# Design review: a nanobody against a FaeA-like family protein

The target is a FaeA-like family protein from Enterobacterales; the chain used may be one domain of it.

Target sequence: MYSERKLRTLKKREILQALTELCKDLNSETPSGSTLPELEFWPKTRQIADRCDASIYVTRAILLQLEEEGKVIKSPQLYFNSLRWFIKKAHS
Starting nanobody, the first working design: QVQLVESGGGLVQPGGSLRLSCAASRSLSIDYLMGWYRQAPGKERESVASHFGDGDTDYADSVKGRFTISRDNAKNTVYLQMNSLKPEDTAVYYCTTADERTGEESWGQGTQVTVSS

Every structure and binding effect below is computed from models, not measured, so take each as a prediction. Residues are numbered sequentially along each chain.

## 1. Y59H, A98V, E100W, T102K

This mutant carries four substitutions. In CDR2, Y59 hydrogen-bonds to target R46 through its backbone. In CDR3, A98 rests against target Y57, E100 forms a salt bridge with R60 and packs against L64, and T102 makes only marginal contact with V58 and A61.

Predicted binding is reduced, and the working design stays as it was. The model gives no reliable placement for the mutant, so its new contacts can't be read. E100W removes a negative charge that faced R60, which may contribute, but the four substitutions can't be separated.

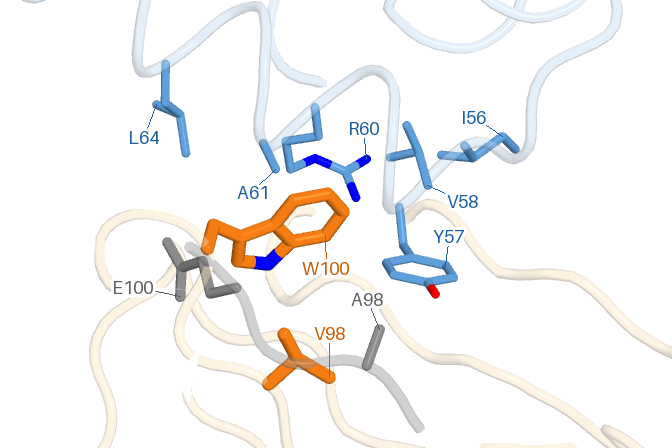
E100W and A98V in close-up, with the old side chains in gray, the new ones in orange and target residues I56, Y57, V58, R60, A61 and L64 in blue. The close-ups each come from a single predicted structure, whose polar contacts are dashed; the text follows the consensus of the predictions, so the two can differ.

## 2. D56N

D56, in CDR2, does several jobs at once. It forms a salt bridge with target R60, packs against S82 and L83, and hydrogen-bonds through its side chain to the backbone of L83. Asparagine is nearly the same size but carries no charge.

The substitution is predicted to impair binding, so D56 is kept. No dependable pose emerges for N56. The likely reason is the lost charge, since a neutral side chain can't form a salt bridge with R60.

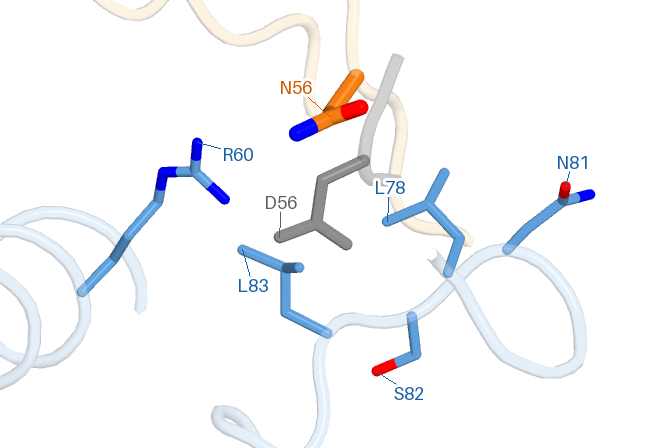
D56N in close-up, with target residues R60, L78, N81, S82 and L83.

## 3. F52I

F52 sits in CDR2 and packs against target I56, Y57 and R60. Isoleucine is also nonpolar, but it is smaller and has no aromatic ring.

Predicted binding is reduced, and F52 remains in the working design. The mutant's position on the target is too uncertain to list contacts. A plausible reading is that isoleucine can't replace the broad, flat surface that phenylalanine offers to Y57 and its neighbors.

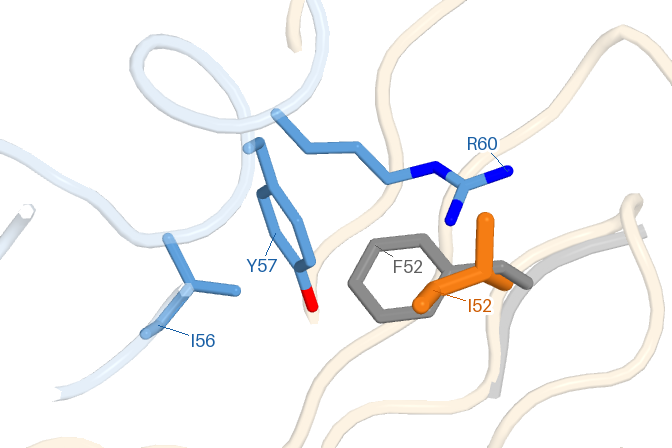
F52I laid onto the earlier design's pose, with target residues I56, Y57 and R60.

## 4. S50D, D58S, A98V, E100T

Two of these substitutions are in CDR2. S50 lies at the edge of contact with target Y57, while D58 packs against R46 and forms a salt bridge with it. The other two are in CDR3, where A98 packs against Y57 and E100 pairs with R60 and touches L64.

This mutant, too, is predicted to bind less well, and none of its changes is carried forward. Its interface can't be modeled with confidence. D58S and E100T each remove a negative charge facing an arginine, which probably hurts, though the share of each substitution is unknown.

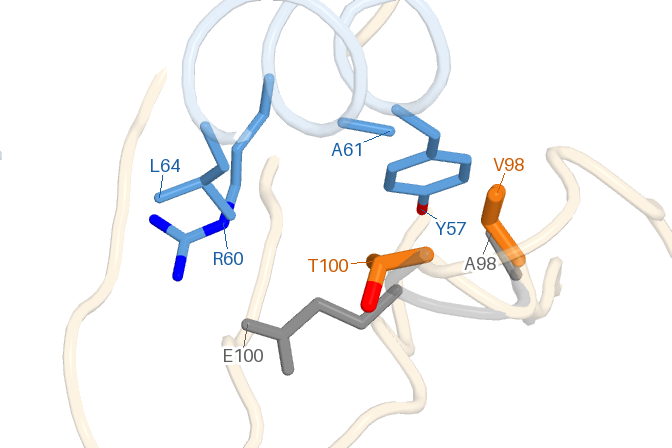
E100T and A98V laid onto the earlier design's pose, with target residues Y57, R60, A61 and L64.

## 5. G35R, S50R, T57R, A98L

Three arginines enter together here. G35 in CDR1 and S50 in CDR2 both make slight contact with target Y57. T57 in CDR2 pairs backbone to backbone with N81, and its side chain also hydrogen-bonds to the backbone of N81. A98 in CDR3 packs against Y57 and becomes leucine.

Predicted binding is reduced, and the working design is unchanged. Again the model offers no trustworthy pose. Three added positive charges are probably unwelcome near a surface that presents R46 and R60, but the mutant doesn't show which substitution matters most.

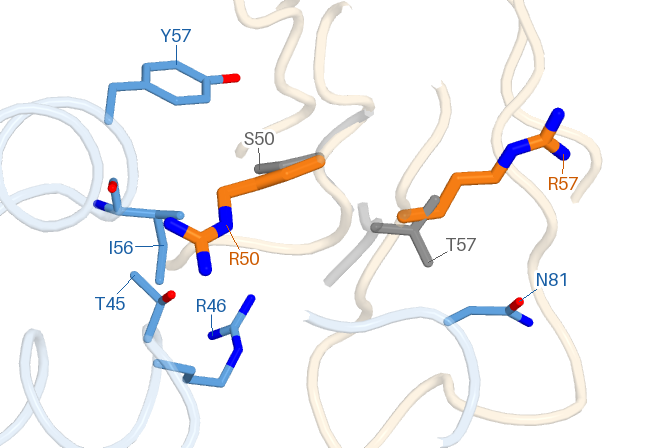
T57R and S50R laid onto the earlier design's pose, with target residues T45, R46, I56, Y57 and N81.

## 6. D56E, A98F

Glutamate at position 56 keeps the negative charge of D56 on a slightly longer side chain. The aspartate it replaces pairs with target R60, packs against S82 and L83, and bonds to the backbone of L83. In CDR3, A98F puts a large aromatic ring in place of a small methyl group that packs against Y57.

The pair is predicted to impair binding, and neither substitution is kept. The new contacts remain unresolved. Charge at position 56 is preserved, so its loss can't be the explanation, and the contacts offer no other.

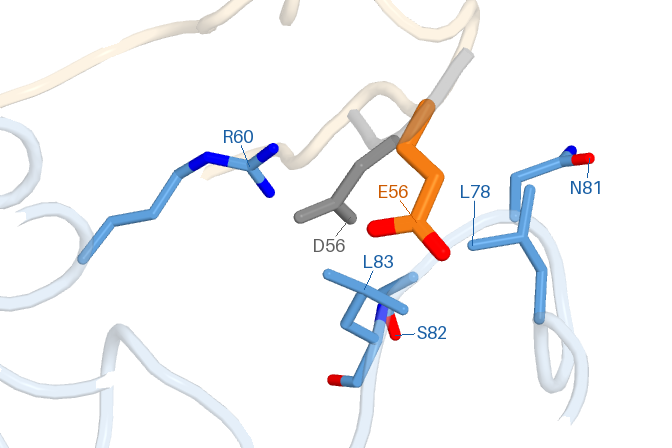
D56E laid onto the earlier design's pose, with target residues R60, L78, N81, S82 and L83.

## 7. L33Y, D56E, T57L, T96F

D56E appears again, now with three other substitutions. L33 in CDR1 packs against target Y57. D56 has the R60, S82 and L83 contacts already described, and T57 has its backbone and side-chain hydrogen bonds to N81. T96 in CDR3 hydrogen-bonds to Y57.

Predicted binding is improved, and all four substitutions enter the working design. E56 keeps the contacts of D56 and adds hydrogen bonds to T45 and S82. L57 keeps the backbone pairing with N81 and packs against that residue, while Y33 and F96 both pack against Y57. S47 loses its hydrogen bonds to R46, and K64 no longer sits near the like-charged K44. The longer acid may help by reaching more partners, but no single substitution can be credited.

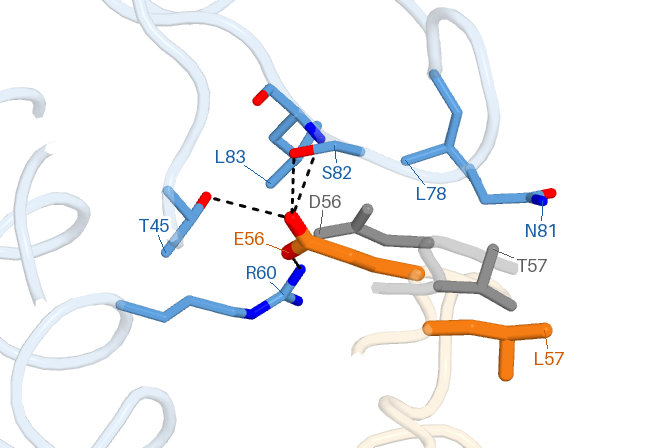
D56E and T57L in close-up, with target residues T45, R60, L78, N81, S82 and L83.

## 8. Y33A, D99N

Y33, in CDR1, packs against target Y57, and alanine cuts it back to a methyl group. D99, in CDR3, has no steady contact with the target, and asparagine removes its charge.

The mutant is predicted to improve binding, so A33 and N99 are carried forward. A33 still packs against Y57. Y37 now packs there too, S50 hydrogen-bonds to Y57, and S47 hydrogen-bonds to R46. In exchange, E56 loses its hydrogen bonds to T45 and S82. The smaller side chain at 33 may leave neighbors more room around Y57. N99 also lacks steady contact, so the contacts don't reveal its contribution.

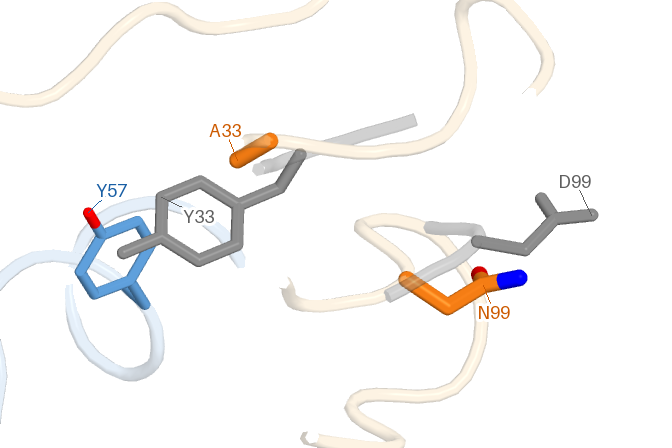
Y33A and D99N in close-up, with target residue Y57.

## 9. E56F

In the current working design, E56 forms a salt bridge with target R60, packs against L78, S82 and L83, and hydrogen-bonds to the backbone of L83. Phenylalanine offers a bulky nonpolar ring instead.

Predicted binding is greatly reduced, and E56 stays. No firm pose is available for F56. Phenylalanine can't supply the negative charge that pairs with R60, which is the simplest explanation.

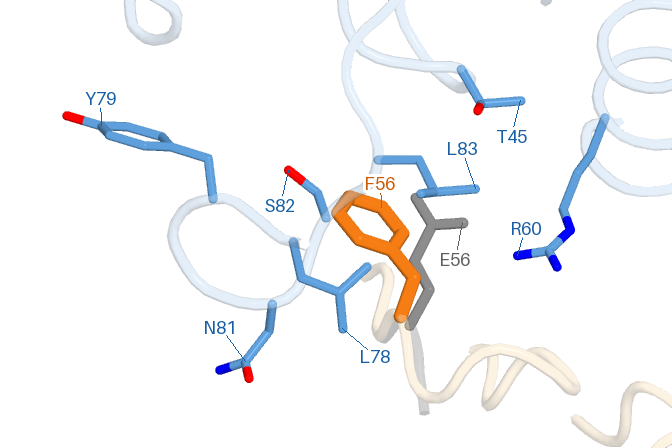
E56F laid onto the earlier design's pose, with target residues T45, R60, L78, Y79, N81, S82 and L83.

## 10. F96M

F96, in CDR3, packs against target Y57. Methionine is nonpolar as well, but it swaps the rigid ring for a flexible chain.

Predicted binding is improved by this single substitution, and M96 joins the working design. M96 still packs against Y57, and E105 now packs there as well and hydrogen-bonds to S55. Methionine's flexibility may let this part of the loop settle more easily against Y57.

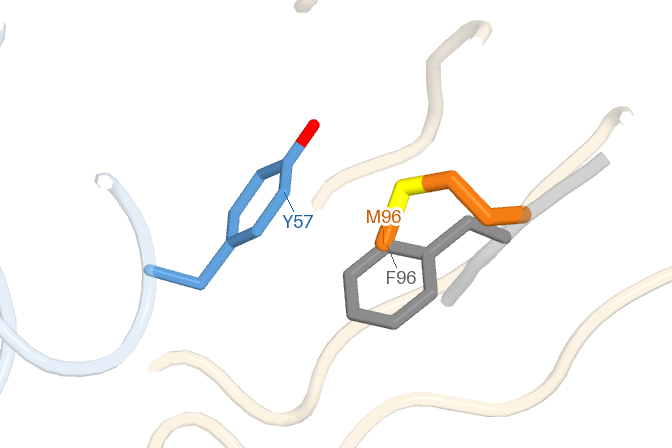
F96M in close-up, with target residue Y57.

## 11. A98Y

A98, in CDR3, packs against target Y57. Tyrosine adds a large aromatic ring with a polar hydroxyl group.

This substitution is predicted to improve binding and is kept. Y98 packs against both Y57 and V58. Elsewhere, F52 gains packing against I56, and E56 regains its hydrogen bonds to T45 and S82 but gives up its contact with L78. S47 loses its hydrogen bonds to R46. The larger side chain probably helps by covering more of the target's surface.

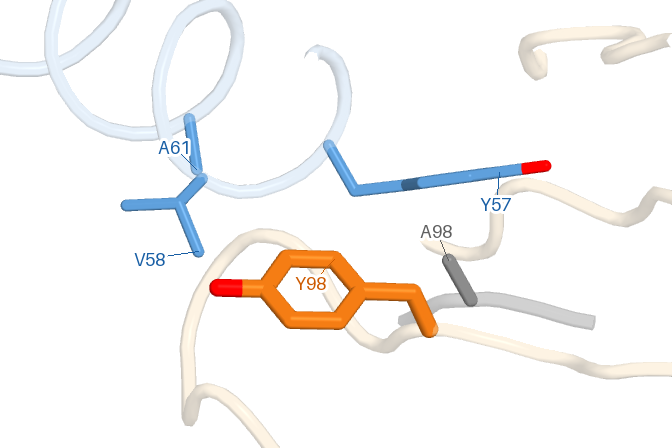
A98Y in close-up, with target residues Y57, V58 and A61.

## 12. E56N, R101E

Both substitutions alter charged residues. In CDR2, E56 pairs with target R60, hydrogen-bonds to T45, S82 and the backbone of L83, and packs against S82 and L83. In CDR3, R101 forms a salt bridge with E68.

Predicted binding is greatly reduced, and neither substitution is retained. N56 keeps its packing against S82 and L83 and its bond to the backbone of L83, but loses R60, T45 and the hydrogen bond to S82. E101 has no steady contact, and E100 no longer packs against R60. Losing both charge pairings probably matters, but this mutant doesn't divide the effect between them.

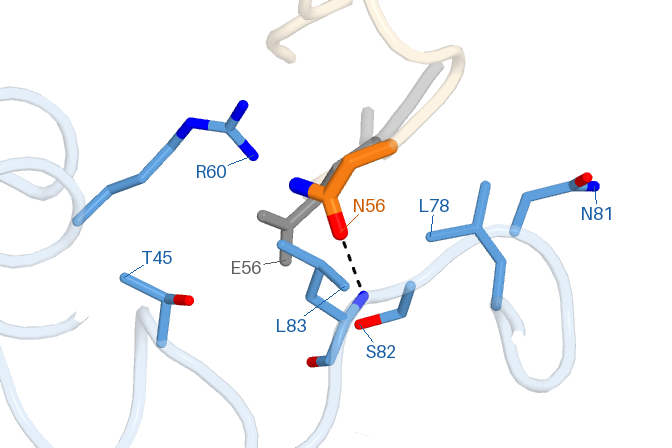
E56N in close-up, from the mutant that also carries R101E, with target residues T45, R60, L78, N81, S82 and L83.

## 13. E56N

Here the substitution at position 56 stands alone. E56 starts with the same contacts to R60, T45, S82 and L83, and R101 is left intact.

Predicted binding is again greatly reduced, so E56 remains. N56 retains only its contacts with S82 and L83. The salt bridge between R101 and E68 also disappears, although R101 itself is unchanged. The loss of charge opposite R60 is the likely cause. E56N is thus enough for a large predicted loss, while the separate effect of R101E stays unknown.

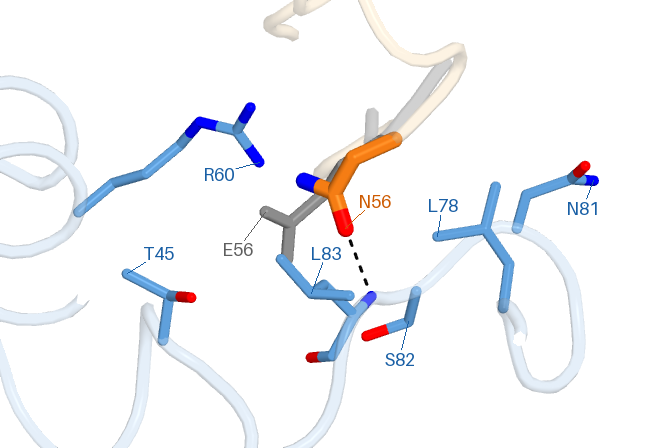
E56N as a single substitution, with target residues T45, R60, L78, N81, S82 and L83.

## 14. F52Y, G53S

F52 packs against target I56, Y57 and R60, and tyrosine would keep the ring while adding a hydroxyl group. Next to it in CDR2, G53 lies only at the fringe of contact with R60.

The pair is predicted to impair binding, and the working design keeps F52 and G53. Y52 holds on to Y57 and R60 but not I56, and S53 makes no steady contact. E56 loses its hydrogen bonds to T45 and S82 while regaining L78, and E100 no longer packs against R60. S47 regains a hydrogen bond to R46, and K64 again lies near K44. The added polarity may suit nonpolar I56 poorly, though G53S could also contribute.

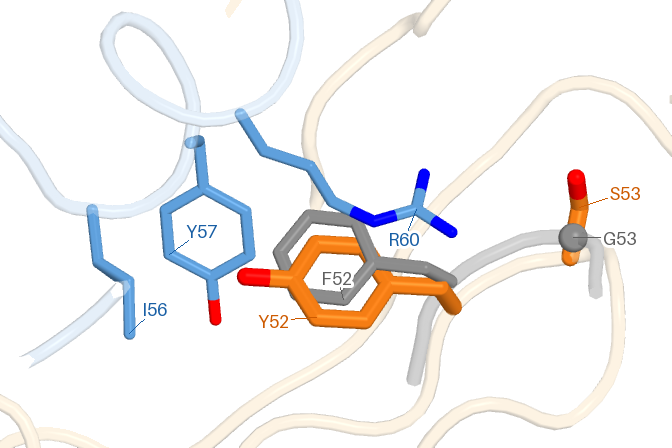
F52Y and G53S in close-up, with target residues I56, Y57 and R60.

## 15. G35Y

G35, in CDR1, has no side chain and only grazes target Y57. Tyrosine places a large ring at that position.

Predicted binding is greatly reduced, and G35 is kept. The model can't place the mutant securely. There may simply be too little room for a bulky side chain here.

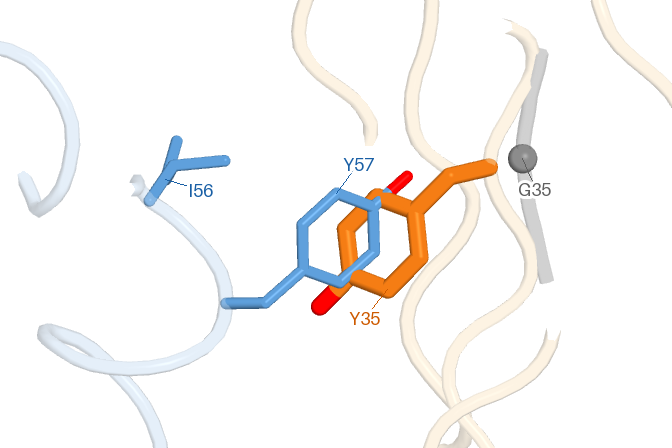
G35Y laid onto the earlier design's pose, with target residues I56 and Y57.

## 16. L57F

L57, in CDR2, pairs backbone to backbone with target N81 and packs against it. Phenylalanine stays nonpolar but is larger and more rigid.

The substitution is predicted to impair binding by a large margin, so L57 stays. With no settled pose for F57, the contacts don't explain the result, although the extra bulk is a reasonable suspect.

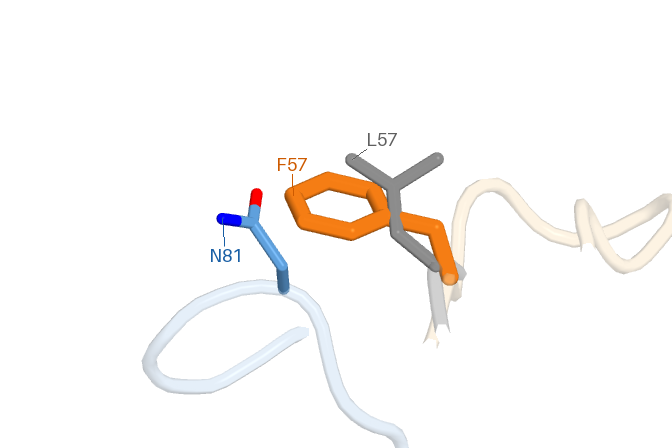
L57F laid onto the earlier design's pose, with target residue N81.

## 17. E100G

E100, in CDR3, forms a salt bridge with target R60 and packs against R60 and A61. Glycine removes the whole side chain.

Predicted binding is reduced, and E100 is retained. G100 has only a faint contact with A61, and the salt bridge between R101 and E68 is lost as well. The missing negative charge opposite R60 is the likeliest reason.

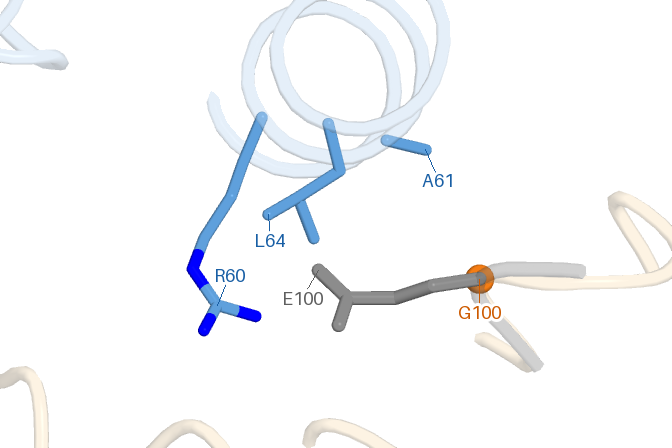
E100G in close-up, with target residues R60, A61 and L64.

## The final design

The best design overall is the one completed by A98Y. Relative to the start it carries L33A, D56E, T57L, T96M, A98Y and D99N, and its predicted binding is far better.

Final sequence: QVQLVESGGGLVQPGGSLRLSCAASRSLSIDYAMGWYRQAPGKERESVASHFGDGELDYADSVKGRFTISRDNAKNTVYLQMNSLKPEDTAVYYCMTYNERTGEESWGQGTQVTVSS

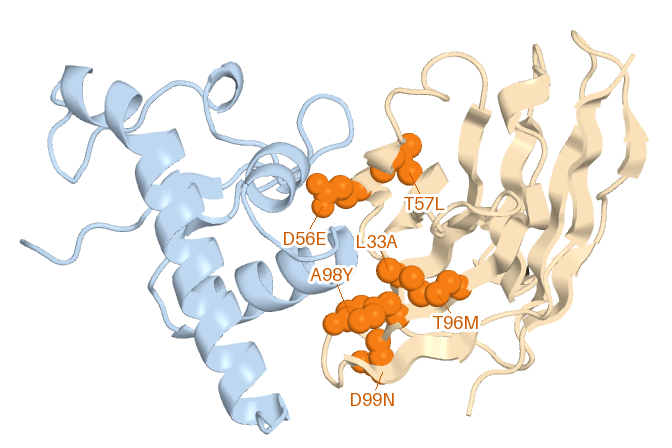
The whole final complex, with the target in pale blue, the binder in pale orange and the side chains that differ from the start as orange spheres.

## What this target wants from a binder

The predictions favor negative charge facing target R60. Position 56 is the clearest case: asparagine impairs predicted binding whether it replaces aspartate or glutamate, and phenylalanine fails too. Glutamate is the residue in the final design, but its advantage over aspartate was never isolated. Position 100 also favors glutamate, with E100G the only test of it alone. D54 pairs with R60 as well but was never varied. D58 faces R46, and its loss was tested only among other changes.

Around target Y57, the predictions favor nonpolar or aromatic surface of the right size. Phenylalanine suits position 52 better than isoleucine, methionine improves on phenylalanine at 96, and tyrosine improves on alanine at 98. Valine, leucine and phenylalanine at 98 appeared only in weaker combinations on the starting design, so they remain unsettled. Alanine at 33 is promising, but it arrived together with D99N.

Size needs care elsewhere. Position 57 favors leucine over phenylalanine beside N81, and position 35 favors glycine over tyrosine. Avoid neutralizing the acids that face R60, and be wary of adding positive charge near R46 and R60, a caution that rests on one combined mutant.